Tuning an antibody against an Alteromonas YqcC-like protein

A glutamate juts from a helix of the YqcC-like domain-containing protein from Alteromonas, with another glutamate one turn along and an arginine nearby. This charged patch is part of the site where our binder, an antibody Fv, is modelled to sit.

The target sequence: MNQANSSRHLAFINALEQLEAVMQQDGVWPDEVPNDQALKNAIGSKVPFAADCFSFEAWLAFVFIPKMRILLSQSHPIPAMQITPAAEVYLSPANQSTLSALKNIDDIASGDIG

The starting design: VH: EVQLVQSGAEVKKPGASVKVSCKASGYTFTDYRMHWVRQAPGQGLEWIGGIFPSNGVAKYRRKFQGRVTMTADTSTSTVYMELSSLRSEDTAVYYCTRQFQNMLGYHFDYWGQGTLVTVSS VL: DVQVTQSPSSLSASVGDRVTITCRSSQSLFEDDGKPFLSWYLHKPGKAPQLLIYGASNRASGVPDRFSGSGSGTDFTLTISSLQPEDFATYYCLQLFTAFYTFGQGTKVEIK

Structure prediction before any mutation:
């Protein structure tokens, strides 16, 4: 991994920590932790953001964030993503800190220099 | 050099509250979550909860929910843990510890020296 | 509700012995990894816990080569290849699961 990619990966890790914090601040971090079967169903879902089995907030907390943490630990490139448009549909406009954190994540992902 | 310096030992009666402090130095205080871990006599390590100083938001293990409050003062780089309605089984050494994260994972890299809290009548 | 179980709960060993401690969790987000969420600590009475291994297999600064970690998913192992007098202590694994940390119950390593 070159210096530009390492810096972007570290920025992305820190953006994930910020996302968790602002989801908690906005009251959108889920109260209940899913069991193994629920997680397997969501991970295996063919519906965007696992909308057939999870809320958008649950998908962020239990699928997106942990998956990204694992991928980065394996030195995988940051995947292309556009989460903000879906977030604007699924989240309340009152959740501005969460929306801003997701935009930052999308911006870091789109800045891939390779 | 990163340091976490905790307040001194406390002796409390059942039903009282205790507030333990942890002053951080040697790093950007608001960049890292801070956690509290305790060990009662004859018991293992037990995670109590953590706080993100950047926005002051805390999350607690369910068994402590309603009795514990964690706060952060960014002007003094200090976190606090207050435990109320104390019982004899709350007698323990309480540690603050810093969460570190990078591409390789998450862990508690620096620890305070510990604060003994004794709950007795 | 994640439960983290270490095995054995205690063991007796001599200087020079190879020691293996396992850590199992009741739940994992991704069975084919989990390494970033697992760390190992050494704890002696009267001292703060000390980080040994992070990311399942990475030695912390200053930790001797005799300590190694392995595993993935829900099953992880700490190995001490040749036990030294300073290694008699209690060892804990720690798992991060969805913003909550859970310690294993500990493994006490005692002089035989």
């Amino acid at each position: 991994m070159n210096q530009a990619n390492s810096s972007r990966h570290l920025a992305f890790i820190n953006a994930l920590e910020q996302l968790e914090a602002v989801m908690q601040q906005d009251g959108v971090w889920p109260d209940e932790v899913p069991n193994d079967q629920a997680l397997k169903n969501a991970i295996g879902s063919k519906v965007p953001f696992a909308a057939d089995c999870f809320s958008f907030e649950a998908w962020l907390a239990f699928v997106f964030i942990p998956k990204m943490r694992i991928l980065l630990s394996q030195s995988h490139p940051i995947p292309a993503m556009q989460i903000t448009p879906a977030a604007e549909v699924y989240l309340s406009p009152a959740n501005q800190s969460t929306l801003s954190a997701l935009k930052n994540i999308d911006d870091i992902a789109s800045g891939d220099i390779g | 050099e990163v340091q976490l310096v905790q307040s001194g030992a406390e002796v409390k009666k059942p039903g009282a509250s205790v507030k333990v402090s942890c002053k951080a130095s040697g790093y950007t205080f608001t960049d890292y979550r801070m956690h509290w871990v305790r060990q009662a006599p004859g018991q293992g390590l037990e995670w109590i909860g953590g706080i993100f100083p950047s926005n002051g938001v805390a999350k607690y293990r369910r068994k402590f929910q309603g009795r514990v409050t964690m706060t952060a003062d960014t002007s003094t780089s200090t976190v606090y843990m207050e435990l109320s309605s104390l019982r004899s089984e709350d007698t323990a050494v309480y540690y603050c510890t810093r969460q570190f994260q990078n591409m390789l994972g998450y862990h508690f890299d620096y620890w305070g020296q510990g604060t003994l809290v004794t709950v007795s009548s | 509700d994640v439960q983290v179980t270490q095995s054995p709960s205690s063991l007796s060993a001599s200087v020079g012995d190879r020691v293996t401690i396992t850590c199992r969790s009741s739940q994992s987000l991704f069975e084919d990894d989990g390494k970033p969420f697992l760390s190992w600590y050494l704890h002696k009475p009267g001292k703060a816990p000390q980080l040994l291994i992070y990311g399942a297999s990475n030695r912390a600064s200053g930790v001797p080569d005799r300590f190694s970690g392995s595993g993935s998913g829900t099953d992880f192992t700490l190995t001490i290849s040749s036990l030294q007098p300073e290694d008699f202590a209690t060892y804990y694994c720690l798992q991060l699961f969805t913003a909550f940390y859970t310690f294993g119950q500990g493994t006490k390593v005692e002089i035989k």

The structures and binding effects described here all come from computation, and none is measured. Antibody residues carry the label VH or VL, unlabelled residues belong to the target, and numbering runs sequentially along each chain rather than by an antibody scheme. Each round is built on and compared with the working design, meaning the best variant so far.

Round 1. Problem: VL phenylalanine 37 to tyrosine comes together with VL threonine 98 to arginine. The phenylalanine rests against the target's Arg69 and Ile70, and the threonine against Phe62. Is the pair positive, negative or null for predicted affinity? Solution: Strongly negative, most likely, so the starting design stays. The variant has no reliable placement on the target. Adding a hydroxyl and a long charged side chain beside partly nonpolar surfaces may be costly, but the blame cannot be divided between them.

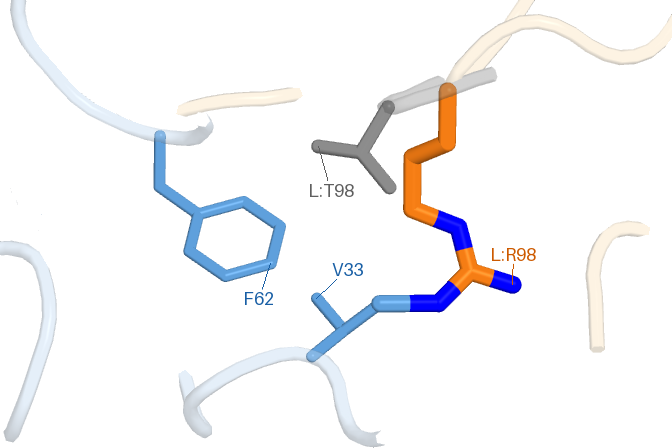
VL threonine 98 to arginine is shown near Val33 and Phe62, with the old side chain gray, the new one orange and target residues blue. Only one of the repeated predictions is pictured each time, with dashes for its possible hydrogen bonds; some don't hold up in repeat predictions, and the text doesn't count them.

Round 2. Problem: VL alanine 99 to tyrosine enlarges a CDR-L3 residue that only grazes Glu20, Gln24 and Trp29. What is it likely to do to binding? Solution: It is predicted to diminish it sharply, and the alanine stays. No convincing bound arrangement emerges. A light contact need not mean spare room, and this space may simply be too small for a ring.

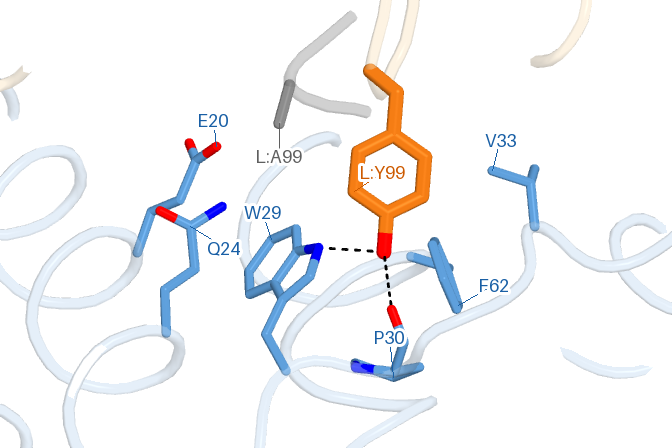
VL alanine 99 to tyrosine is shown with Glu20, Gln24, Trp29 and Phe62.

Round 3. Problem: VH arginine 33 to tyrosine replaces a CDR-H1 residue that forms salt bridges with Glu17 and Glu20 and a hydrogen bond to the Glu17 backbone. Does it weaken or strengthen binding? Solution: It weakens predicted binding and is set aside. The docking is too uncertain to reveal new contacts. Presumably tyrosine gives up the charge pairing without supplying enough in return.

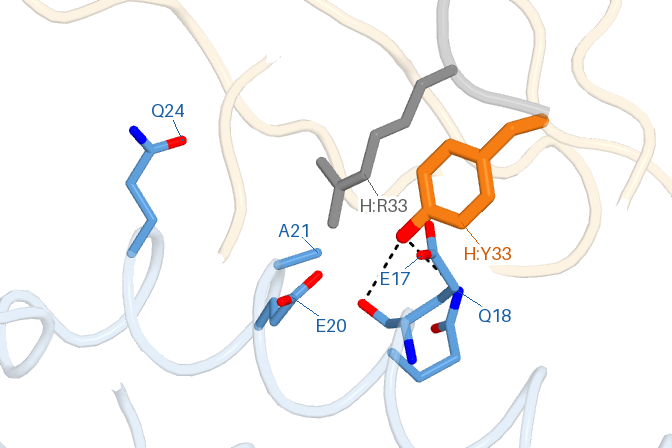
VH arginine 33 to tyrosine is shown with Glu17, Gln18, Glu20 and Ala21.

Round 4. Problem: VH asparagine 55 to glutamine is paired with VL aspartate 33 to asparagine. Beforehand, VH Asn55 hydrogen-bonds to the Ala21 backbone, while VL Asp33 touches Ile70 and hydrogen-bonds to Gln74. How does this variant compare with the working design? Solution: It matches it closely in predicted affinity, and neither substitution is kept. VH Gln55 hydrogen-bonds to Gln18 and lies against Val22 and Gln25. VL Asn33 keeps Ile70 but loses Gln74, and VL Glu31 gains a salt bridge with Lys40. The gains and losses may roughly cancel.

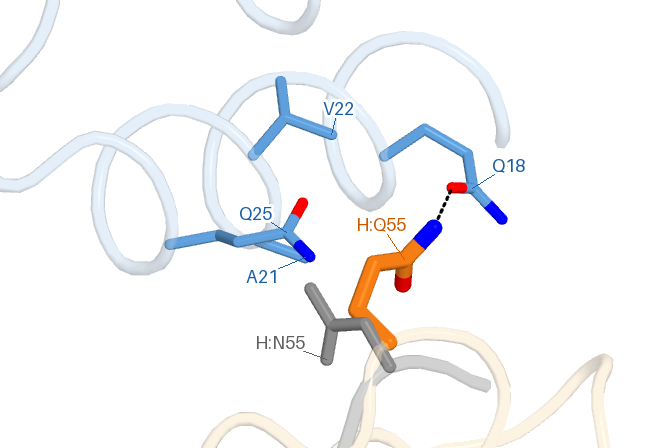
VH asparagine 55 to glutamine is shown with Gln18, Ala21, Val22 and Gln25.

Round 5. Problem: VH tyrosine 106 to aspartate comes with VL phenylalanine 30 to histidine. The tyrosine, in CDR-H3, touches and hydrogen-bonds to Glu17 and Arg69, while the phenylalanine, in CDR-L1, nestles among Ile43, Pro66, Lys67 and Ile70. Would you rate the pair positive, negative or null for affinity? Solution: The prediction is heavily negative, and both are dropped. No dependable complex results. Aspartate could repel Glu17, and histidine could be too polar for its largely greasy patch, but this round does not separate the two.

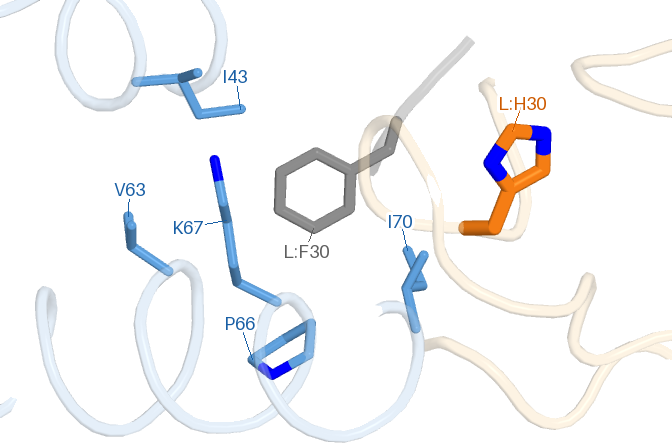
VL phenylalanine 30 to histidine is shown near Ile43, Pro66, Lys67 and Ile70, with the variant laid onto the earlier design's pose.

Round 6. Problem: VH arginine 33 to tryptophan removes the arginine's salt bridges to Glu17 and Glu20, along with its hydrogen bond to the target backbone. What should that do to binding? Solution: It is expected to enhance it, and this variant becomes the working design. VH Trp33 lies against Glu17 and Gln18. Nearby, VH Asn55 gains a hydrogen bond to Gln18, VH Val57 trades Gln25 for Ala21 and Val22, and VH Phe52 lets go of Ala21. Since tyrosine fares worse here, an aromatic ring alone is not enough. The broader indole probably covers enough helix surface to repay the lost salt bridges.

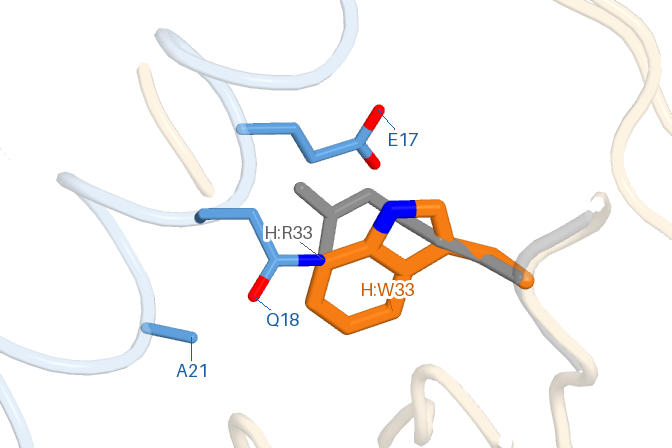
VH arginine 33 to tryptophan is shown near Glu17, Gln18 and Ala21, with the old binder laid onto the new pose.

Round 7. Problem: VH valine 57 to histidine alters the CDR-H2 residue that now leans on Ala21 and Val22. Does binding weaken or strengthen? Solution: Modelled binding weakens greatly, so the valine remains. The antibody can no longer be placed with confidence. A compact nonpolar side chain plausibly suits these small hydrophobic neighbours better than a larger, polar ring.

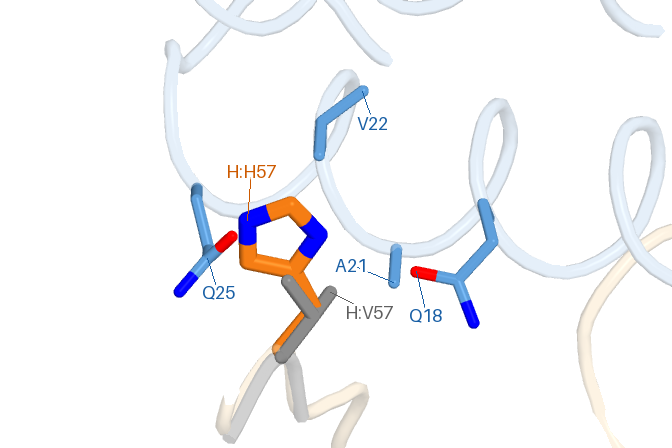
VH valine 57 to histidine is shown with Gln18, Ala21, Val22 and Gln25.

Round 8. Problem: VH tyrosine 106 to arginine replaces a ring that, in the working design, touches Ile13 and Arg69 and hydrogen-bonds to the latter. How does the variant compare in affinity? Solution: It is predicted to outperform the working design, and takes its place. VH Arg106 forms salt bridges with Glu17 and Glu20 and still rests against Arg69, despite their like charges. Elsewhere, the VH Ala58 backbone gains a hydrogen bond to Gln25, VH Gln101 gains one to Glu17, and VL Glu31 pairs with Lys67. Attraction to the glutamates seems to outweigh repulsion from Arg69, which also fits the poor showing of the variant with aspartate here.

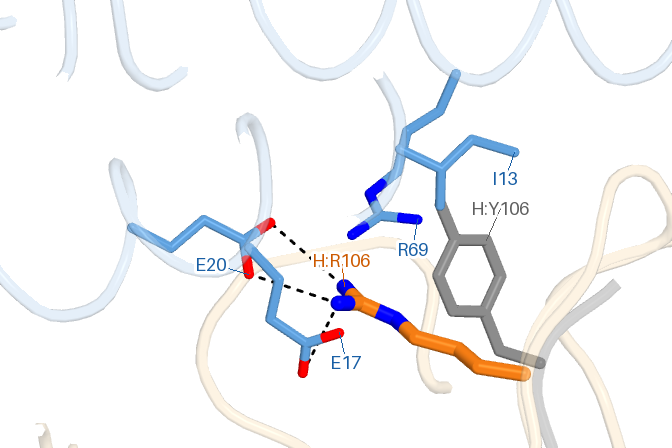
VH tyrosine 106 to arginine is shown with Ile13, Glu17, Glu20 and Arg69.

Round 9. Problem: VL alanine 99 to lysine puts a positive charge where a methyl group now sits against Glu20 and Trp29. Is the effect on affinity positive, negative or null? Solution: The computed effect is strongly negative, and the alanine is retained. No trustworthy bound structure is found. Lysine might in principle pair with Glu20, but both it and tyrosine do badly, which suggests that size is the constraint.

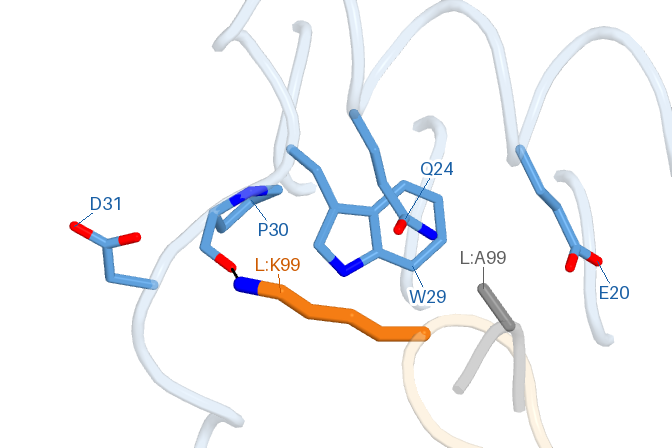
VL alanine 99 to lysine is shown with Glu20, Gln24, Trp29 and Asp31.

Round 10. Problem: VH methionine 103 to proline changes a CDR-H3 residue that touches Met1 and His9, near the target's N-terminus. What is it likely to do to binding? Solution: It is predicted to diminish it, and is not kept. Proline contacts Leu10 and Ile13, and its backbone hydrogen-bonds to that of Ser73. However, VH Gln101 loses its hydrogen bond to Glu17, and VL Gln27 loses its own to the Pro34 backbone. The rigid ring may buy local contacts at the expense of the wider fit.

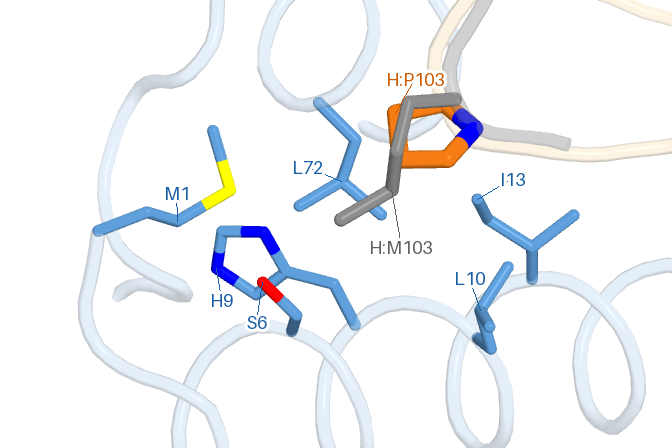
VH methionine 103 to proline is shown with Met1, His9, Leu10 and Ile13.

Round 11. Problem: VH methionine 103 to glycine is combined with VL serine 28 to leucine. The methionine touches Met1 and His9, and the serine's backbone hydrogen-bonds to Asp36. Does the pair weaken or strengthen binding? Solution: It strengthens predicted binding, and both substitutions enter the working design. The VH Gly103 backbone hydrogen-bonds to Asn5, while VL Leu28 makes no lasting target contact. VH Trp33 and VH Phe52 pick up Asn14, although VH Gln101 loses its hydrogen bond there. Glycine may let the loop settle in a way proline cannot, but neither substitution is tested alone, so the credit belongs to the pair.

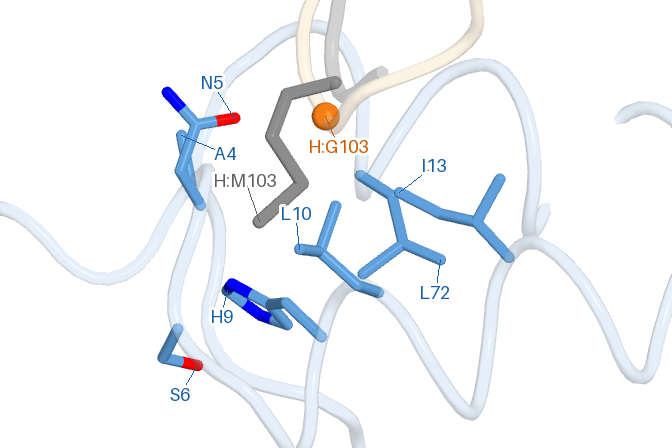
VH methionine 103 to glycine is shown with Asn5, His9, Leu10 and Ile13.

Round 12. Problem: VH alanine 58 to valine adds bulk to a CDR-H2 residue whose backbone hydrogen-bonds to Gln25. How does the variant measure up to the working design? Solution: It falls far short in predicted affinity and is discarded. The backbone bond survives, so the local contact does not explain the drop. Farther off, VH Trp33 and VH Phe52 lose Asn14 while other contacts form, hinting that the branched side chain shifts the neighbouring loops.

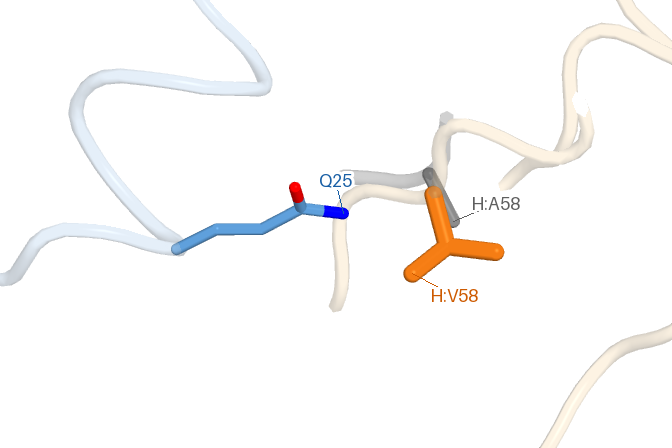
VH alanine 58 to valine is shown beside Gln25.

Round 13. Problem: VH glutamine 99 to aspartate replaces a CDR-H3 amide that hydrogen-bonds to Glu17. Is it positive, negative or null for predicted affinity? Solution: Very negative, most likely, and the glutamine stays. VH Asp99 puts a negative charge beside Glu17, and VH Trp33 loses its hydrogen bond to Asn14. Swapping a hydrogen-bond donor for a repelling carboxylate is the probable cause.

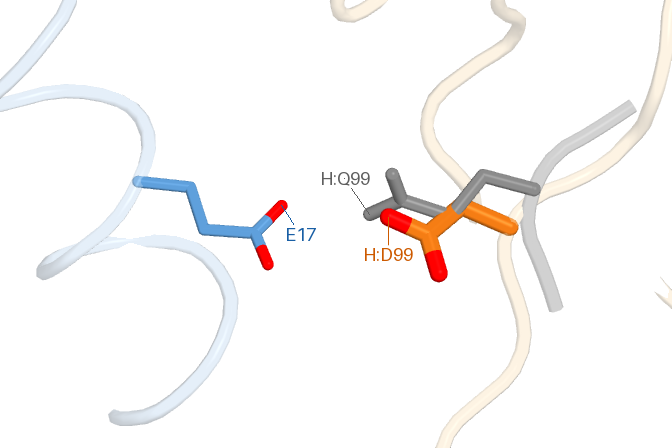
VH glutamine 99 to aspartate is shown beside Glu17.

Round 14. Problem: VH histidine 35 to isoleucine changes a CDR-H1 residue that only brushes Glu17. What is it expected to do to binding? Solution: Likely next to nothing, and the working design keeps its histidine. Isoleucine makes no consistent contact with the target, so the position appears to contribute little with either side chain.

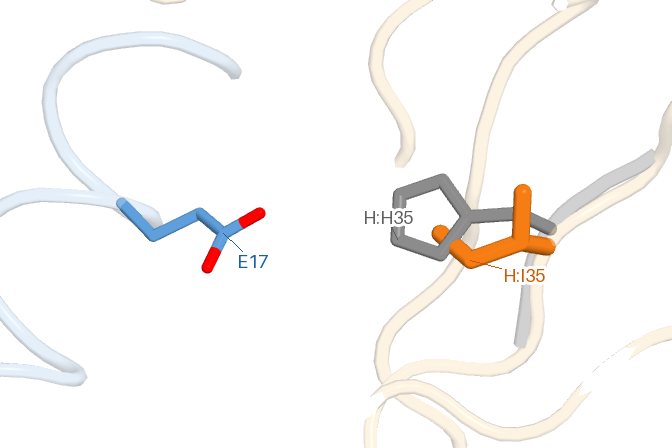
VH histidine 35 to isoleucine is shown beside Glu17.

The best design overall is the one from round 11. It carries VH arginine 33 to tryptophan, VH methionine 103 to glycine, VH tyrosine 106 to arginine and VL serine 28 to leucine. It is predicted to bind far better than the start, and its interface is modelled with confidence.

Its sequence: VH: EVQLVQSGAEVKKPGASVKVSCKASGYTFTDYWMHWVRQAPGQGLEWIGGIFPSNGVAKYRRKFQGRVTMTADTSTSTVYMELSSLRSEDTAVYYCTRQFQNGLGRHFDYWGQGTLVTVSS VL: DVQVTQSPSSLSASVGDRVTITCRSSQLLFEDDGKPFLSWYLHKPGKAPQLLIYGASNRASGVPDRFSGSGSGTDFTLTISSLQPEDFATYYCLQLFTAFYTFGQGTKVEIK

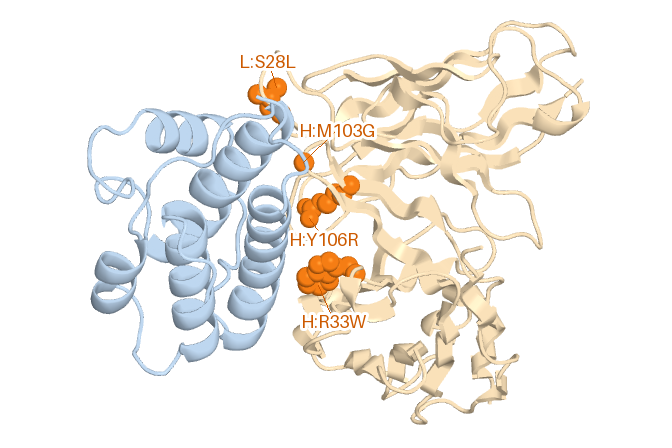
The whole final complex is shown with the target pale blue, the binder pale orange and the side chains that differ from the start as orange spheres.

The predictions favor a binder that surrounds Glu17 with positive charges and hydrogen-bond donors. VH Arg106 and VH Lys59 supply salt bridges, while VH Gln99, VH Gln101 and VL Tyr101 supply hydrogen bonds. Along the same helix, they favor a broad tryptophan at VH 33, reaching Asn14, Glu17 and Gln18, and a compact valine at VH 57 against Ala21 and Val22. The stretch from Pro66 to Ser73 is covered by the rings of VL Phe37 and VL Phe97, though no round isolates either.

Small residues matter too: the predictions prefer alanine at VL 99 and VH 58, and glycine at VH 103 when it comes with VL Leu28. They argue against acidic side chains near Glu17, extra bulk at either alanine, tyrosine at VH 33, histidine at VH 57 and proline at VH 103.